# Reading a nanobody interface on an Oceanibaculum PAS domain protein, one substitution at a time

The target is a PAS domain-containing protein from Oceanibaculum, and the sequence here may be only one domain of it. PAS domains are widespread sensing and signalling modules.

Target sequence: MTGLPTDGQVIDPEPSLLAPALQPLLAYWKSRGSDERLPARADIDPLDIPRLLPFLYLVDVERQSGGTAPYRFRYRLVGTGIVERNGGDPTGHYLDDFENRPFHETIVADYTRCAMEKLPVAASRRFMDSSGRHWPYQRLVLPLSENGLDVNMLLGGNAFGDKPEPRGRRGR

The binder is a nanobody (VHH) of 116 residues. Numbering is sequential along each chain, not a standard antibody scheme.

Starting binder: QVQLQESGGGLVQAGGSLRLSCVASGRTISTDAVVWFRQAPGKERKFVAAILGRSTDYAESVKGRFTISRDNAKNTVHLQMNSLKPEDTAVYYCHSVDAYTAEDYWGKGTQVTVSS

Here is the predicted structure of the unmutated complex.
Amino acid sequence: MTGLPTDGQVIDPEPSLLAPALQPLLAYWKSRGSDERLPARADIDPLDIPRLLPFLYLVDVERQSGGTAPYRFRYRLVGTGIVERNGGDPTGHYLDDFENRPFHETIVADYTRCAMEKLPVAASRRFMDSSGRHWPYQRLVLPLSENGLDVNMLLGGNAFGDKPEPRGRRGR
Amino acid sequence: QVQLQESGGGLVQAGGSLRLSCVASGRTISTDAVVWFRQAPGKERKFVAAILGRSTDYAESVKGRFTISRDNAKNTVHLQMNSLKPEDTAVYYCHSVDAYTAEDYWGKGTQVTVSS
Repeated sequence: MTGLPTDGQVIDPEPSLLAPALQPLLAYWKSRGSDERLPARADIDPLDIPRLLPFLYLVDVERQSGGTAPYRFRYRLVGTGIVERNGGDPTGHYLDDFENRPFHETIVADYTRCAMEKLPVAASRRFMDSSGRHWPYQRLVLPLSENGLDVNMLLGGNAFGDKPEPRGRRGR
Repeated sequence: QVQLQESGGGLVQAGGSLRLSCVASGRTISTDAVVWFRQAPGKERKFVAAILGRSTDYAESVKGRFTISRDNAKNTVHLQMNSLKPEDTAVYYCHSVDAYTAEDYWGKGTQVTVSS
């Protein structure tokens, strides 16, 4: 059993399990839709959640008819807090353009699950800074729909940890 | 002390243009999320436009007419407003949010009045 989790884990999207900054995001999203209808992009007003703006992102969801992946994801809007930590602004790019970046597969999995299941997805994840240090963060991905049924956009939010993860002792 | 100061408002005929500026002092806003809001008399404050790094977003009522941009050399964010309509009449506020701390700052507002 070699269960080394290299990029954290999916968590239940329950308020008590989310970082404090993501709790109001989930509650806000729920308030804009219903059990039978997903919110549209137009239901999301930045004035309602202004302090979260640097940590939010919007992703267009494009269905694919061939190949092994049912969706492609394109960044429409990415908050400055994400850009600064990422070391680059992915706006306008497809997630595919970053397939060589660490932890890319878990990002694809989280977005795909959200789009396919039409339910919130939360996860404790990692990112790698320019020096190779790993940092924890939580990701919350929320489905949006223009017709209330088919997911055409994702609203994401990240809550960043303030300390890097410990390094292994082998390099000492 | 941190201050945001809006300018460029005024009285303009319908169909005209104005360019608003939000200049920051006391801190650099080049990496902030910056949002323009507006508030008409007796109404709630409403979202107009946001600039988040390279990303921009607009209220539906202003898409195609308004353009938000950033001039980091002058520590300034602009709102270019074209094809102005009487319903654009409001006080326009600049709001900035720190990308690391989420601390936020508001300007005092600048009046825009569009006459028919």

Every structure and every effect on binding below came from a prediction model; treat them as reasonable guesses, since nothing was measured. Each mutant was built on the running best, meaning the best design up to that point.

## The site

The target offers greasy helical residues (Leu47, Pro50, Leu53), with Pro54 and Phe55 in the loop just after. Around them lie charged residues: Arg41, Arg51, Glu84, Arg85 and Asp89. Strand residues Leu77 and Val78 border the patch, and Thr80 sits near its middle. In the starting model, CDR1 reached Thr80 and Leu53, CDR2 covered Leu77 and Asp89, and CDR3 ran from Pro50 to Arg85.

## CDR1 and CDR3 over the helices

The first mutant was A33V. Ala33, in the binder's CDR1, packed on the target's Leu53 and Pro54, and its backbone hydrogen-bonded to Thr80. Predicted annotation for A33V: affinity-reducing. The starting design stayed the running best. The model gave no trustworthy placement for Val33, so the contacts don't explain the drop.

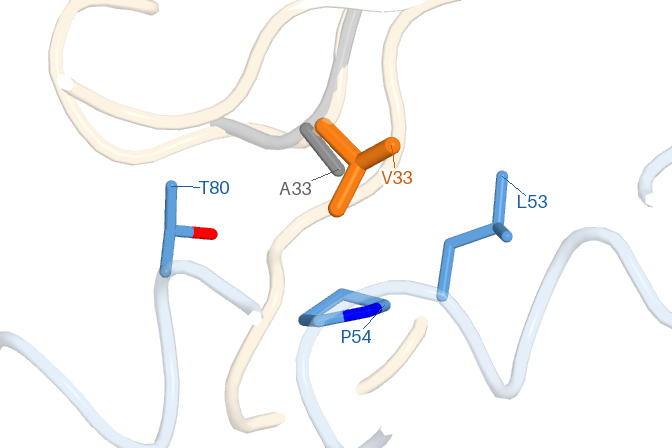
A33V near target Leu53, Pro54 and Thr80, laid onto the earlier design's pose, with the old side chain gray, the new one orange and the target's residues blue. The close-ups each come from a single predicted structure, whose polar contacts are dashed; some don't hold up in repeat predictions, and the text doesn't count them.

Next came Y100I. Tyr100, in CDR3, hydrogen-bonded to target Glu84 and packed on Glu84 and Arg85. Carrying Y100I, the binder was predicted to form a far weaker interaction with the target than the running best did, so Tyr100 was kept. No reliable contacts could be read for Ile100. It has neither an aromatic ring nor a polar group to offer this charged pair, which probably hurt.

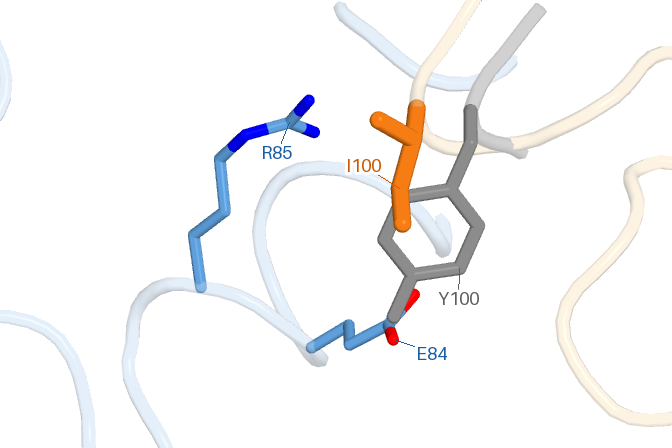
Y100I beside target Glu84 and Arg85.

The next mutant combined V35W + V97K. Val35 (CDR1) only grazed target Leu53, while Val97 (CDR3) packed on Arg51 and Pro54. The modeled complex suggested that the pair, versus the running best, greatly loosened binding to the target, and it was dropped. Neither new side chain was placed with confidence. Lys97 would bring positive charge toward Arg51, a likely source of repulsion, but the two effects can't be separated.

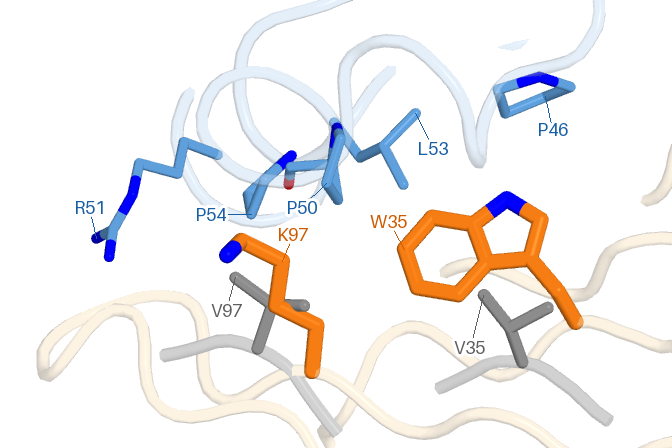
V35W and V97K, with target Pro46, Pro50, Arg51, Leu53 and Pro54.

Then G53K + Y100L. Gly53, in CDR2, lightly touched target Thr80 and Asp89; Tyr100 still held Glu84 and Arg85. What G53K + Y100L produced, where the target is concerned, was much weaker predicted binding, and the running best was unchanged. The pose was again unreliable. Leu100, like Ile100, lacks both ring and hydroxyl, which may be part of the problem; Lys53 can't be judged from this pair.

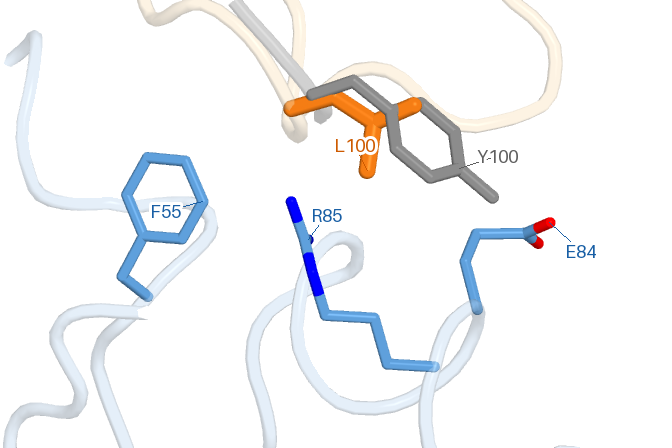
Y100L near target Phe55, Glu84 and Arg85, laid onto the earlier design's pose.

## CDR2 along the strand

S55G removed a side chain altogether. Ser55 packed on target Leu77 and hydrogen-bonded to both the backbone of Val78 and Thr91. Swap in S55G and the binder ended up, by prediction, a stronger binder, and Gly55 was carried forward. Gly55 merely brushed Leu77, Asp89 and Thr91. On paper that is a loss of contacts, so the contacts don't explain the gain.

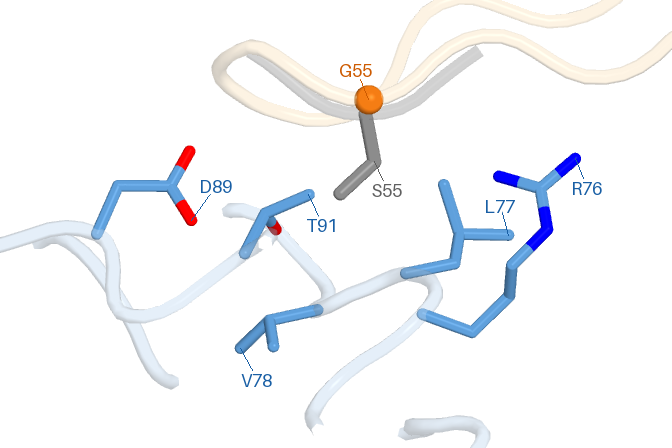
S55G with target Arg76, Leu77, Val78, Asp89 and Thr91.

The following mutant was G53S + D57E + A102N. Gly53 skimmed target Val78, Thr80 and Asp89. Asp57, also in CDR2, formed a salt bridge with Arg41. Ala102, in CDR3, packed on Phe55 and made a backbone hydrogen bond to Arg51. Predicted annotation for G53S + D57E + A102N: strongly affinity-reducing. All three were discarded. No dependable contacts came out of the model. Polar Asn102 against Phe55 is one plausible cost, but any of the three could be to blame.

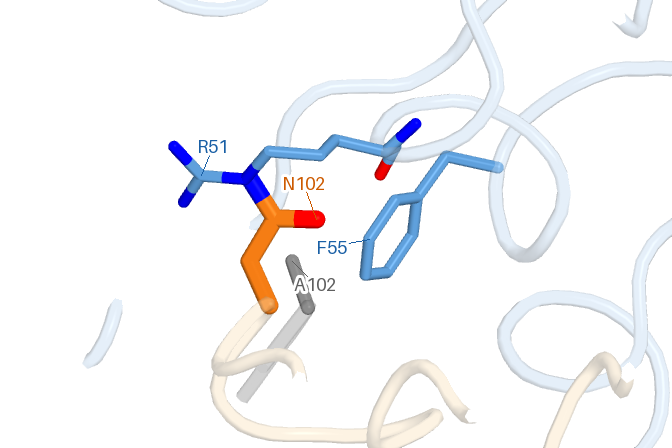
A102N beside target Arg51 and Phe55.

T31S + G53A paired two small changes. Thr31, in CDR1, made a backbone hydrogen bond to target Thr80 and packed on Glu84; Gly53 still only skimmed Val78, Thr80 and Asp89. Carrying T31S + G53A, the binder was predicted to form a stronger interaction with the target than the running best did, and both were kept. Ser31 retained Thr31's contacts and added a hydrogen bond to Glu84, while Ala53 packed on Val83 and Asp89. Ala53's extra methyl probably helped fill space there, though the credit can't be divided.

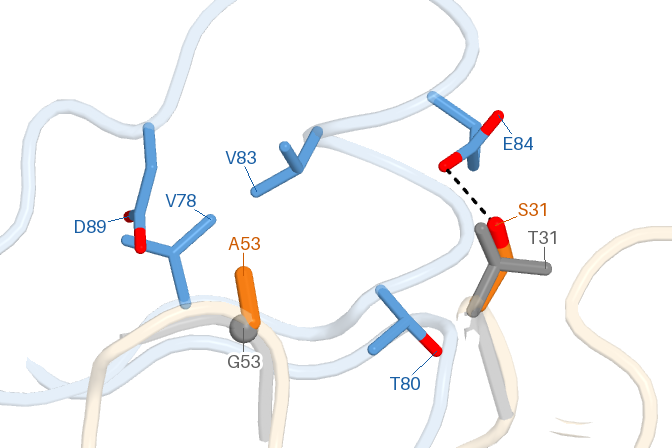
T31S and G53A with target Val78, Thr80, Val83, Glu84 and Asp89.

## CDR1 against Leu53, Thr80 and Glu84

A33V came up again, now on a binder carrying Ser31, Ala53 and Gly55. Ala33 packed on target Pro54, with its backbone hydrogen-bonded to Thr80. The modeled complex suggested that A33V, versus the running best, tightened binding to the target, so Val33 was carried forward. It packed on Leu53, Pro54 and Thr80, although the backbone hydrogen bond was no longer seen, and Asp57 gained packing on Leu77. Val's larger hydrophobic surface suits Leu53 and Pro54. Which of the earlier changes reversed the verdict is unknown.

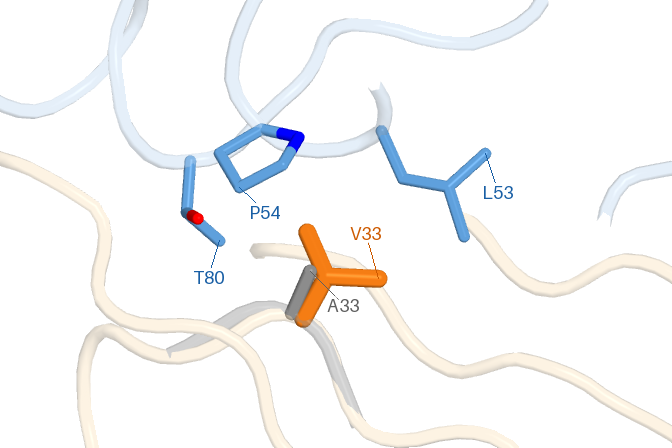
A33V on the updated binder, with target Leu53, Pro54 and Thr80.

S31I + T56A was next. Ser31 hydrogen-bonded to target Thr80 through its backbone and to Glu84 through its side chain; Thr56, in CDR2, just grazed Leu77. What S31I + T56A produced, where the target is concerned, was much weaker predicted binding, and Ser31 and Thr56 stayed. Ile31 held no lasting contact, Ala56 grazed Leu77 as before, and the binder's Arg54 lost its side-chain hydrogen bond to the backbone of Asp89. A greasy Ile is probably a poor neighbor for charged Glu84.

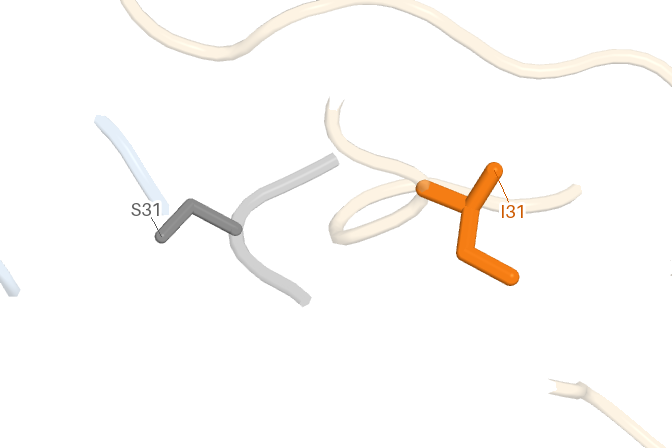
S31I, with the old binder laid onto the new pose and no target residue close enough to be drawn.

## CDR3 from Glu84 to Arg51

G55N + Y100H changed two loops at once. Gly55 brushed target Leu77, Asp89 and Thr91, and Tyr100 held Glu84 and Arg85. Swap in G55N + Y100H and the binder ended up, by prediction, a far weaker binder; neither substitution was kept. The new contacts could not be trusted. His100 has a smaller ring than Tyr and may cover less of the pair, but Asn55 could equally be responsible.

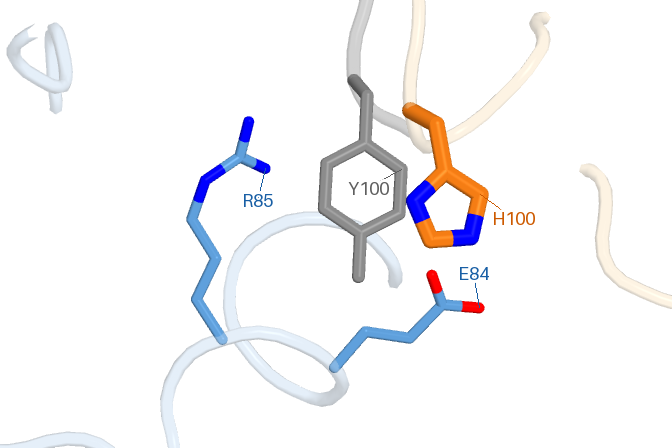
Y100H beside target Glu84 and Arg85.

T101E + A102E put two acids side by side. Thr101 grazed target Arg51, while Ala102 packed on Phe55 and made its backbone hydrogen bond to Arg51. Predicted annotation for T101E + A102E: strongly affinity-reducing. The running best held. Glu101 found no stable partner, and Glu102 kept Ala102's contacts. Elsewhere, binder Trp106 gained packing on Leu47 and Ala53 lost its packing on Asp89. Charge beside greasy Phe55 may be costly, but these contacts explain little of so large a drop.

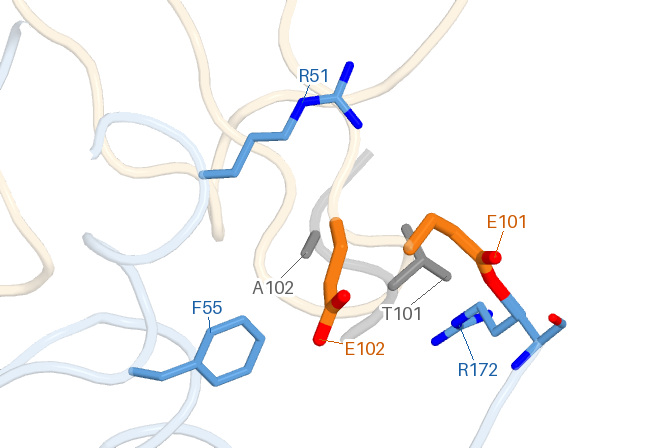
T101E and A102E with target Arg51, Phe55 and Arg172.

Y100W was then tried alone. Tyr100 hydrogen-bonded to target Glu84 and packed on Glu84 and Arg85. Carrying Y100W, the binder was predicted to form a far weaker interaction with the target than the running best did, and Tyr100 remained. Trp100 packed on the same two residues but lost the hydrogen bond. That loss may contribute, though it seems too small to be the whole story.

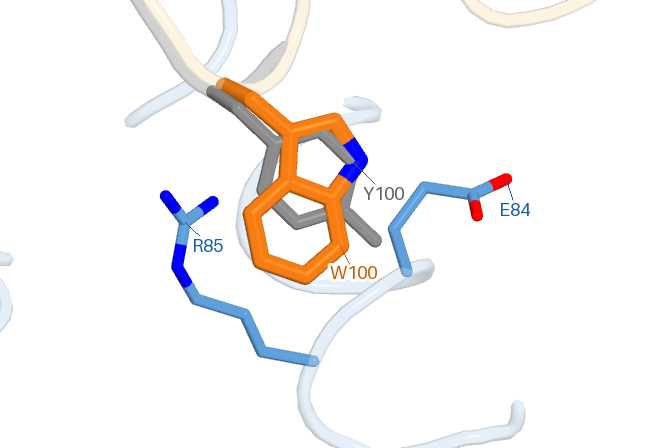
Y100W beside target Glu84 and Arg85.

A99V added bulk next door. Ala99 packed on target Thr80, and its backbone hydrogen-bonded to Arg85. The modeled complex suggested that A99V, versus the running best, greatly loosened binding to the target, so Ala99 was retained. Val99 had no reliable placement. The likeliest reading is that the larger side chain doesn't fit so close to Thr80.

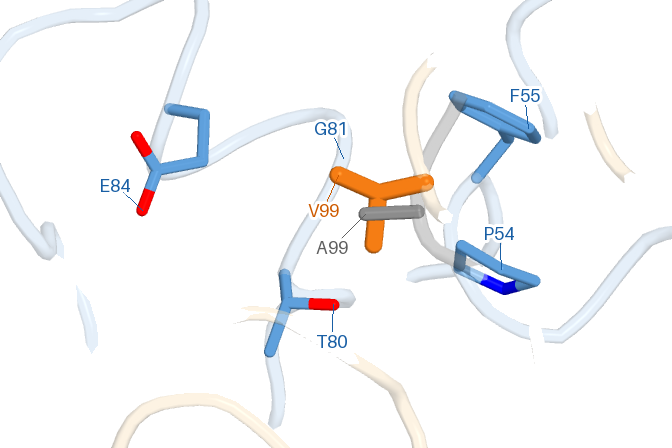
A99V with target Pro54, Phe55, Thr80, Gly81 and Glu84.

D104N tested a charge. Asp104 packed on target Arg51 and formed a salt bridge with it. What D104N produced, where the target is concerned, was much weaker predicted binding, and Asp104 stayed. The model was unsure where Asn104 goes. Asn is similar in size but uncharged, so it can't form that salt bridge, which probably accounts for much of the loss.

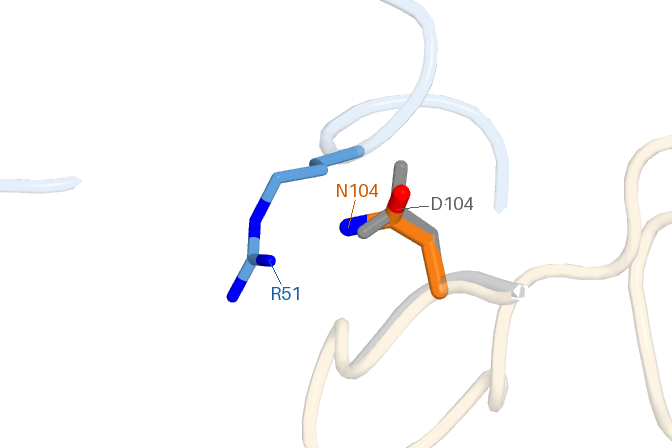
D104N beside target Arg51, laid onto the earlier design's pose.

## CDR1 and CDR2 near Glu84 and Asp89

S31T + R54K + T56M returned Thr to position 31 and changed two CDR2 residues. Ser31 bonded to target Thr80 and Glu84. Arg54 met Asp89 with a salt bridge and hydrogen bonds from both backbone and side chain. Thr56 grazed Leu77. Swap in S31T + R54K + T56M and the binder ended up, by prediction, a stronger binder, and all three were carried forward. Thr31 kept the backbone bond to Thr80 and packed on Glu84, without the side-chain bond. Lys54 kept its backbone bond and packing at Asp89, and Met56 still grazed Leu77. Lys preserves the positive charge opposite Asp89, but the listed contacts got thinner and don't explain the gain.

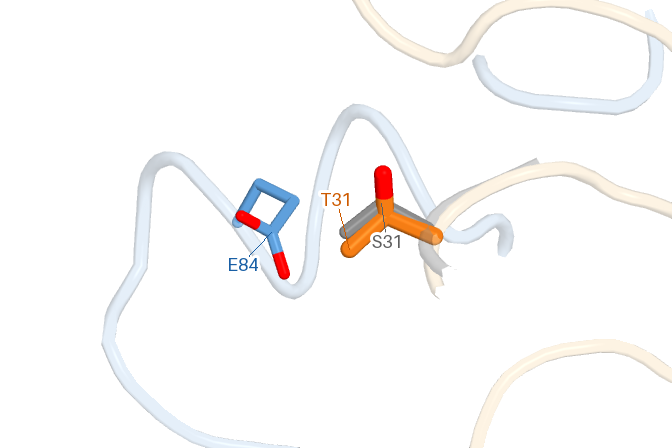
S31T beside target Glu84.

## CDR3 across both ends

H95I + Y100W revisited position 100 with a partner. His95, in CDR3, packed on target Pro50; Tyr100 held Glu84 and Arg85. Predicted annotation for H95I + Y100W: affinity-enhancing. Both were kept. Ile95 only grazed Leu47, but Val97 gained packing on Pro50, while framework Arg45 lost its packing on Leu47. Trp100 packed on Glu84 and Arg85 and gained a backbone hydrogen bond to Arg85. Ile suits this greasy end better than polar His, a possible reason. Whether Ile95 or the previous round's changes made Trp100 acceptable can't be told.

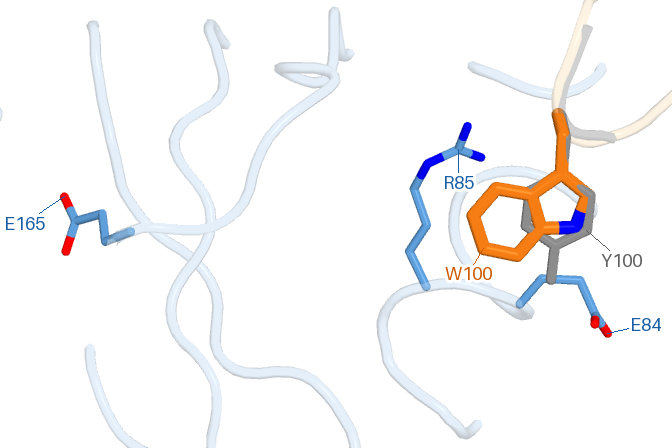
Y100W in the H95I + Y100W mutant, with target Glu84, Arg85 and Glu165.

V33A + W100Y reversed two earlier gains. Val33 packed on target Leu53, Pro54 and Thr80; Trp100 packed on Glu84 and Arg85, with a backbone bond to Arg85. Carrying V33A + W100Y, the binder was predicted to form a weaker interaction with the target than the running best did, so Val33 and Trp100 stayed. Ala33 only grazed its three neighbors. Tyr100 regained the Glu84 hydrogen bond and Leu52 packed on Leu77, but Val97 lost Pro50. Reduced hydrophobic cover is the likely cause, shared between the two in unknown proportion.

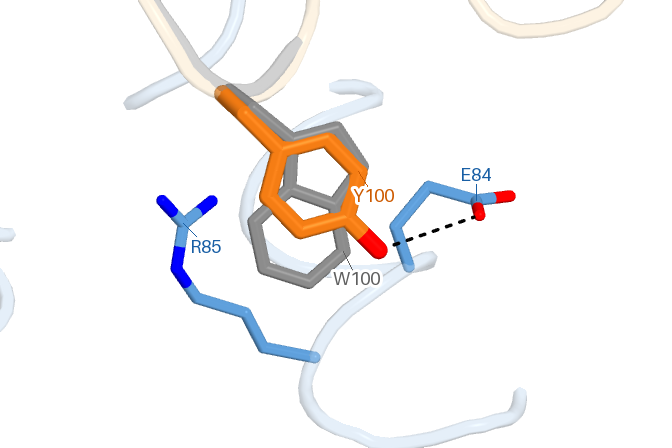
W100Y beside target Glu84 and Arg85.

## The overall best

The best design overall was the H95I + Y100W mutant, predicted to bind far better than the start. It differs from it by A33V + G53A + R54K + S55G + T56M + H95I + Y100W.

Final binder: QVQLQESGGGLVQAGGSLRLSCVASGRTISTDVVVWFRQAPGKERKFVAAILAKGMDYAESVKGRFTISRDNAKNTVHLQMNSLKPEDTAVYYCISVDAWTAEDYWGKGTQVTVSS

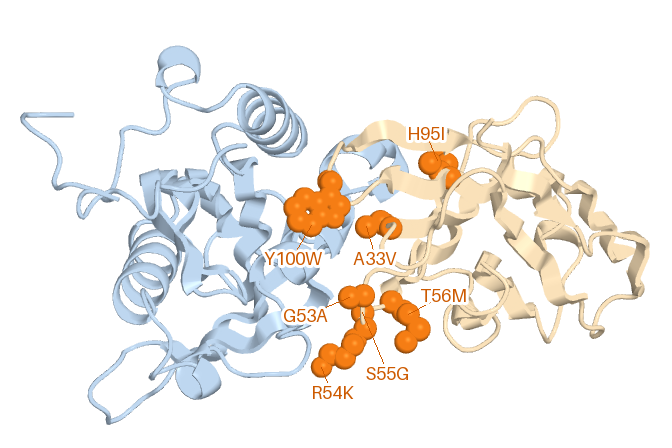
The whole final complex, with the target pale blue, the binder pale orange and the side chains that differ from the start shown as orange spheres.

## What this target wants from a binder

The predictions favor hydrophobic cover over Leu53 and Pro54. Val33 provides it, but only did well once other changes were in place. Val97 belongs to the same greasy surface, and Lys there fared badly, though only alongside V35W.

Position 100 wants a large aromatic against Glu84 and Arg85. Tyr and Trp both served, depending on the rest of the binder, while Ile failed alone and Leu and His failed in pairs. Position 31 favors a small hydroxyl residue, Ser or Thr, over Ile.

Charges should match their partners: Asp104 to Arg51, Asp57 to Arg41, and Lys or Arg at 54 to Asp89. Losing the charge at 104 was costly on its own; the Asp57 evidence is tangled with other changes.

Keep Ala99 small. Ala102 also looks best left alone beside Phe55, and Gly55 and Ala53 suit the tight CDR2 stretch, though the evidence at 102 and 53 comes only from combinations. Above all, retest a substitution when its surroundings change: A33V and Y100W both did.